# Mutating a nanobody against a bacterial acyltransferase

The starting design was a nanobody (VHH) of 123 residues, modelled against 1-acyl-sn-glycerol-3-phosphate acyltransferase from Actinomycetota. All structures and binding effects here were computed, and none was measured.

Target: MMAGTRRQWLGREHLGRPGDGMVIAANHISWIDPILIAHFMNDTGRPPRFLAKDALFEAPVLGSIMSGADQIPVHRGSADAAQAVASAVEAVEAGEAVVVYPEGTLSRDPQMWPMSGKTGAARIALTADAPVIPLAHWGGHRIMRPYKKELRMFPPKPVAVIAGGPVDLADLRALDLTVPVLEEATTRIMDAITELEAELRNETPPPDRWDYRAERRVPVVRGLAAHEEMSRRASEEGPGASSESQS

Starting nanobody: QVQLQESGGGLVQAGSSLRLACAATGSIYSVRRMGWYRQAPGKQRGMVAIINIGGRIGYADSVKGRFTISRDNAKNTVYLQMNSLKPEDTATYYCHAIALIRLGGSLVIESYWGQGTQVTVSS

Numbering runs sequentially along each chain, not by an antibody scheme.

The nanobody sat across a patch of helices and loops. In CDR1, R32 formed salt bridges with the target's E90 and E93, while R33 hydrogen-bonded to the target backbone at R173 and L175. CDR2's R56 rested against target D129. The binder's H96, S111 and W113 hydrogen-bonded to target D176, and its framework residues Y37 and M47 met target A174. Each mutant was compared with the baseline, the best design up to that point.

## 1. R32Y

Once R to Y at position 32 was introduced, the predicted interaction weakened sharply. This CDR1 arginine had paired with the target's E90 and E93 and leaned on T127. The mutant had no reliable pose, plausibly because tyrosine brings no positive charge to those glutamates.

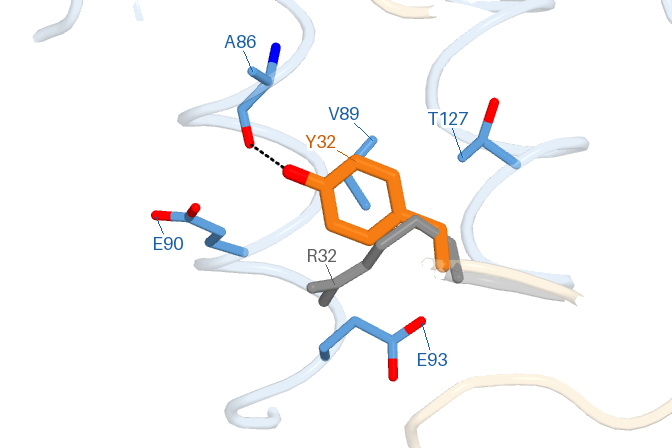
R32Y near target E90, E93 and T127, with the old side chain gray, the new one orange and target residues blue. These views use one predicted model apiece and draw its polar contacts as dashes; the text goes by what most predictions agree on, which may be fewer bonds.

## 2. Y29W and R56K

With Y to W at position 29 and R to K at position 56, the binder was predicted to underperform the baseline. Y29 in CDR1 had only grazed target E90, while R56 had lain against D129. The mutant could not be placed with confidence, and neither the larger ring nor the shorter basic side chain could be singled out as the cause.

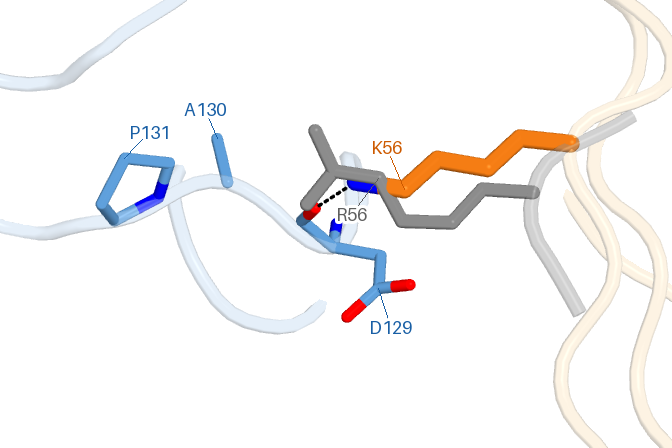
R56K beside target D129, A130 and P131.

## 3. I50V

After I to V at position 50, the complex was expected to form far less readily. This CDR2 isoleucine had only brushed target R173, yet removing one carbon left the pose uncertain. The contacts did not explain so large an effect.

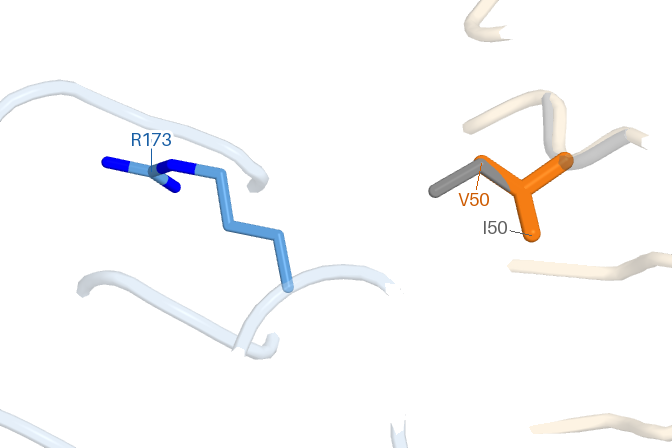
I50V overlaid on the earlier pose, near target R173.

## 4. R56E

Once R to E at position 56 was made, the modelled grip was much looser than the baseline's. No dependable pose emerged. Arginine had sat against the target's D129, so a glutamate there probably set one negative charge against another.

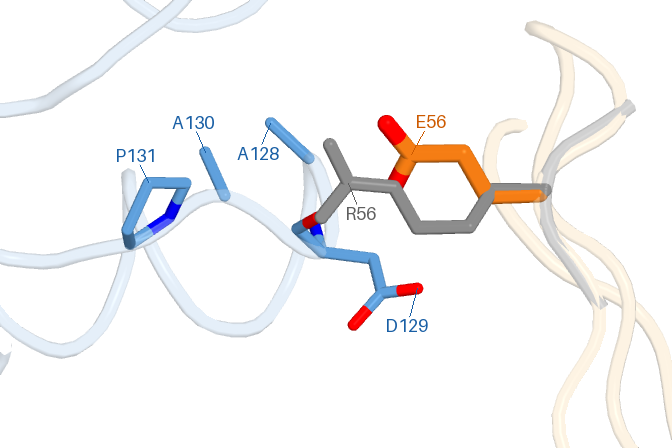
R56E overlaid on the earlier pose, beside target D129 and its neighbours.

## 5. R32I and S111G

Introducing R to I at position 32 and S to G at position 111 greatly weakened the computed interaction. Isoleucine could not make the salt bridges to target E90 and E93, and glycine lacked the hydroxyl that CDR3's serine had offered to D176. The pose was unresolved, and either loss could have mattered.

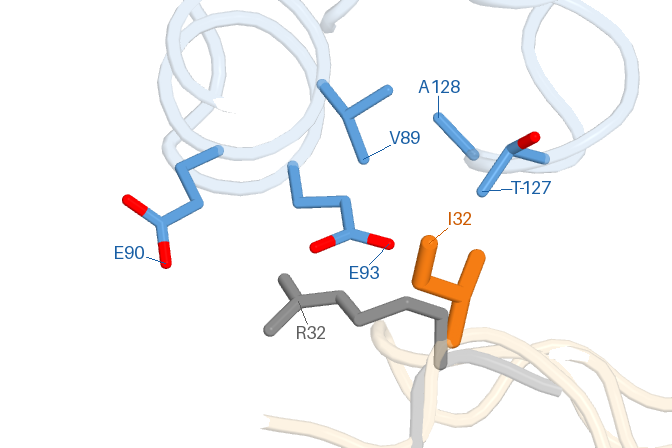
R32I overlaid on the earlier pose, near target E90, E93 and T127.

## 6. G54K

With G to K at position 54, the binder was predicted to outperform the baseline. Glycine had made no lasting contact from this CDR2 position, whereas lysine lay against target D129 and hydrogen-bonded to its backbone. A long, positive side chain seemed to suit this acidic area.

The pose also shifted. The binder's Y29 gained a hydrogen bond to E90, R32 settled against E93 and R33 against L177, while Y37 and M47 let go of A174. This mutant became the baseline.

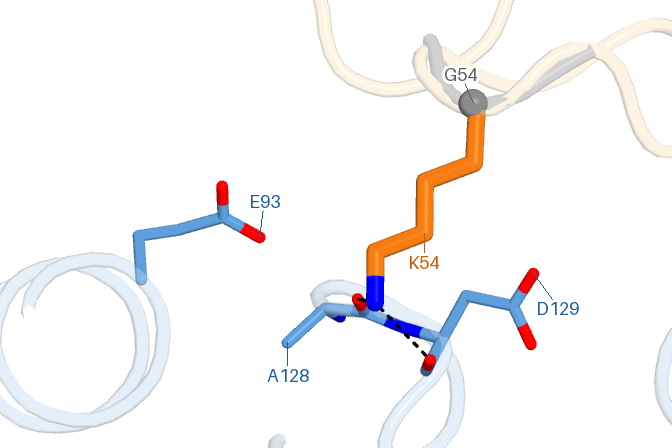
G54K near target E93, A128 and D129, with the old binder overlaid on the new pose.

## 7. R32L and E110A

After R to L at position 32 and E to A at position 110, the complex was expected to form much less readily, and no trustworthy pose was found. R32 had touched target V89 and T127 and made a salt bridge with E93, while E110 in CDR3 had scarcely reached L62. Losing the positive charge was the likelier cause, though the pairing left that unproven.

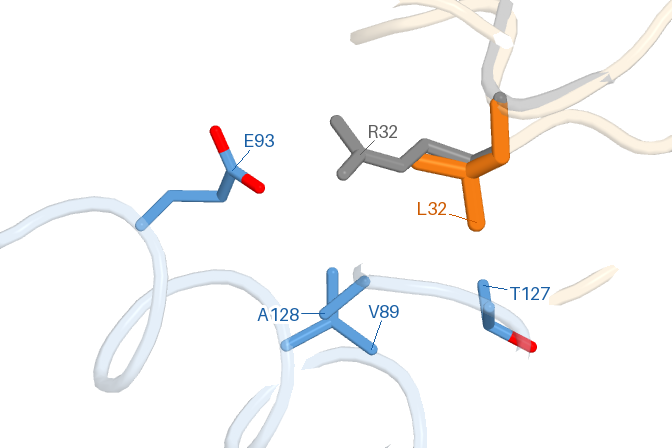
R32L overlaid on the earlier pose, near target V89, E93 and T127.

## 8. L107F

Once L to F at position 107 was made, the predicted grip loosened drastically. In the baseline, this CDR3 leucine rested on target E90. With phenylalanine the binder had no well-defined placement, perhaps because the rigid ring fitted poorly against the helix.

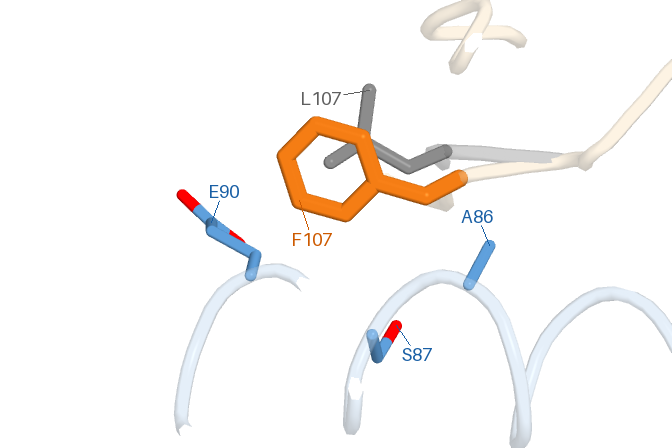
L107F beside target A86, S87 and E90.

## 9. R32K

Introducing R to K at position 32 strengthened the predicted interaction greatly. Lysine kept arginine's contacts with target V89, E93 and T127, and its salt bridges reached E90 as well as E93. Its compact charged tip may have fitted better between the glutamates.

The pose moved again. The binder's Y37 and M47 returned to A174, and H96 regained its hydrogen bond to D176. Y29 lost its bond to E90, Y37 lost one to D176, and R33 left L177. K32 joined K54 in the baseline.

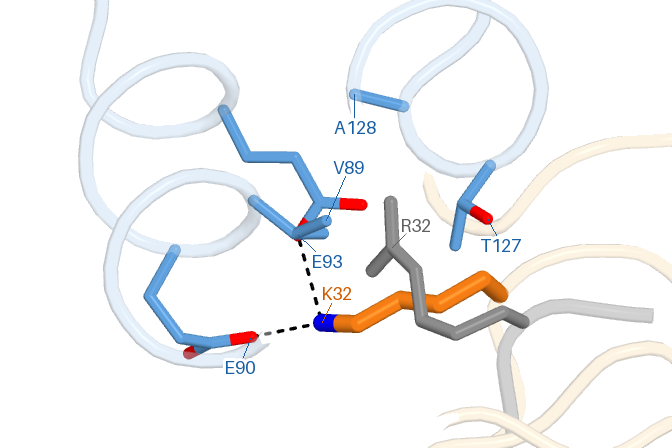
R32K among target V89, E90, E93 and T127.

## 10. G58L and I109V

With G to L at position 58 and I to V at position 109, the binder outperformed the baseline in the predictions. L58 in CDR2 just reached target A174, where glycine had made no stable contact. In CDR3, the smaller V109 kept T127 but gave up R123. The binder's V108 also gained contact with A82, while I50 lost contact with A174. Both mutations were carried forward, with no way to divide the credit.

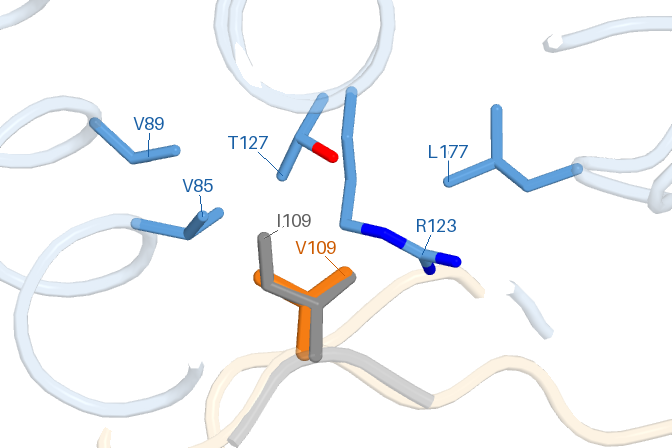
I109V near target V89, R123 and T127.

## 11. K32R and K54L

After K to R at position 32 and K to L at position 54, the complex was expected to form far less readily. Arginine kept target E93 and T127 but lost V89 and the salt bridge to E90. K54 had by then been hydrogen-bonding to the backbone of E93, which leucine's side chain could not do, and L54 hardly met that residue. At target D129, the binder's N52 lost a hydrogen bond and R56 gained one to the backbone. The result fitted a preference for both lysines without separating their effects.

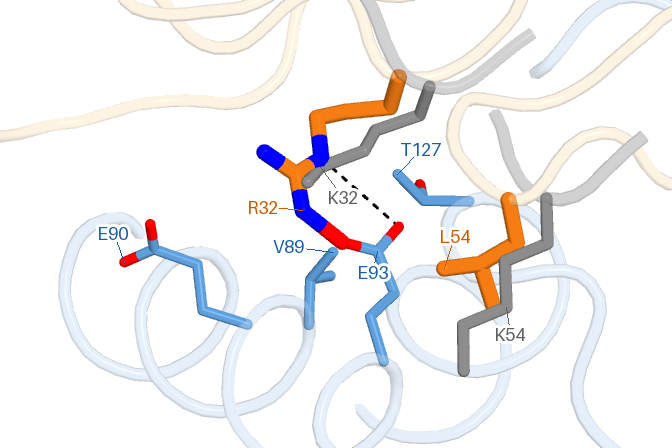
K32R and K54L near target E90, E93 and T127.

## 12. N52H

Once N to H at position 52 was made, the modelled grip was about as tight as the baseline's. This CDR2 position traded a hydrogen bond to target D129 for simple contact with it. New contacts from the binder's I50 to A174 and R56 to D129 may have compensated. The baseline kept N52.

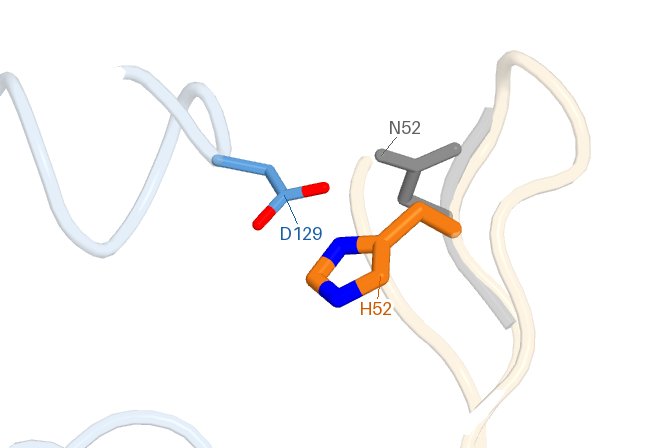
N52H beside target D129.

## 13. H96K

Introducing H to K at position 96 weakened the computed interaction severely. CDR3's histidine had nestled against target D176 and hydrogen-bonded to it. Lysine formed a salt bridge there, but hydrogen bonds disappeared from the binder's S111 to D176, R33 to L175 and L107 to Q83. The longer side chain apparently disturbed more than its charge could repay.

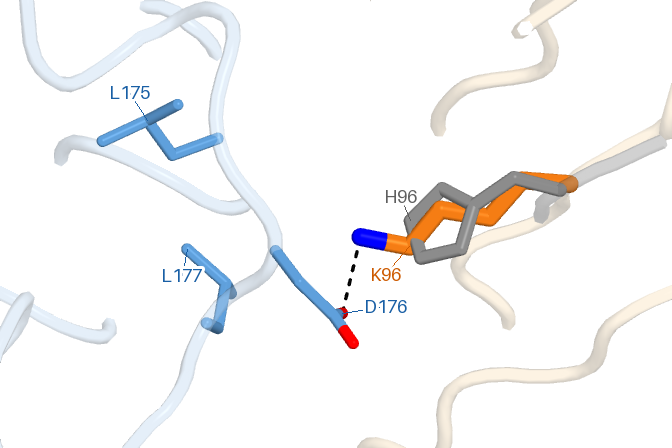
H96K near target L175, D176 and L177.

## 14. L100F

With L to F at position 100, the binder was predicted to underperform the baseline. This CDR3 leucine had touched target A86 and E90, whereas the ring touched A86, V89 and T127. The binder's L107 also reached A86, but K32 lost its salt bridge to E90, which may have outweighed the added packing. L100 stayed.

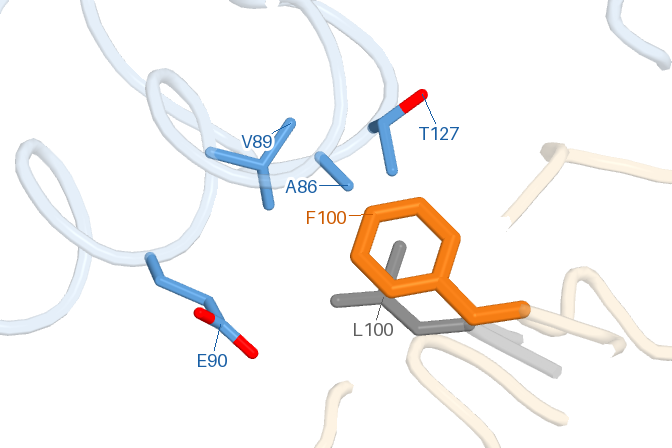
L100F among target A86, V89, E90 and T127.

## What this target wants

The best design was mutant 10, carrying R32K, G54K, G58L and I109V. It had a confidently modelled interface and was predicted to bind far better than the start.

Final nanobody: QVQLQESGGGLVQAGSSLRLACAATGSIYSVKRMGWYRQAPGKQRGMVAIINIKGRILYADSVKGRFTISRDNAKNTVYLQMNSLKPEDTATYYCHAIALIRLGGSLVVESYWGQGTQVTVSS

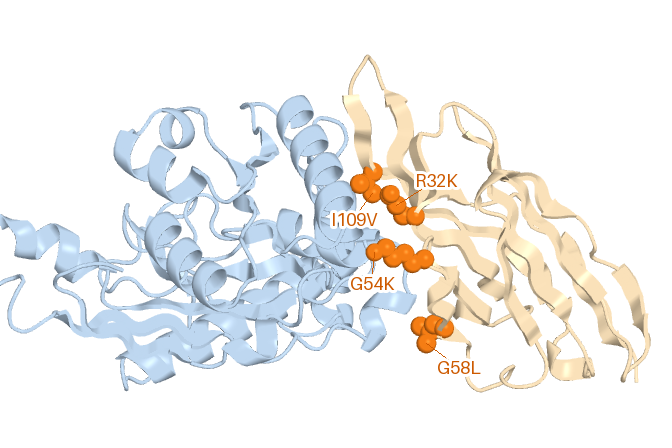
The final complex, with the target pale blue, the binder pale orange and side chains that differ from the start as orange spheres.

The predictions favored positive side chains facing the target's acidic residues: lysine at binder position 32 between E90 and E93, lysine at 54 by E93, and arginine at 56, which ended in a salt bridge with D129. Around target D176 they favored keeping the hydrogen bonds from H96, S111 and W113, with R33 and Y37 holding the nearby backbone. Aliphatic side chains at binder positions 98, 100, 108 and 109 covered target L177, A86, A82 and T127, respectively. Position 52 accepted asparagine or histidine.

The predictions argued against an uncharged residue at binder position 32, glutamate at 56, valine at 50 and phenylalanine at 100 or 107. They also disfavored lysine at 96, where a new salt bridge came at the expense of the surrounding hydrogen bonds.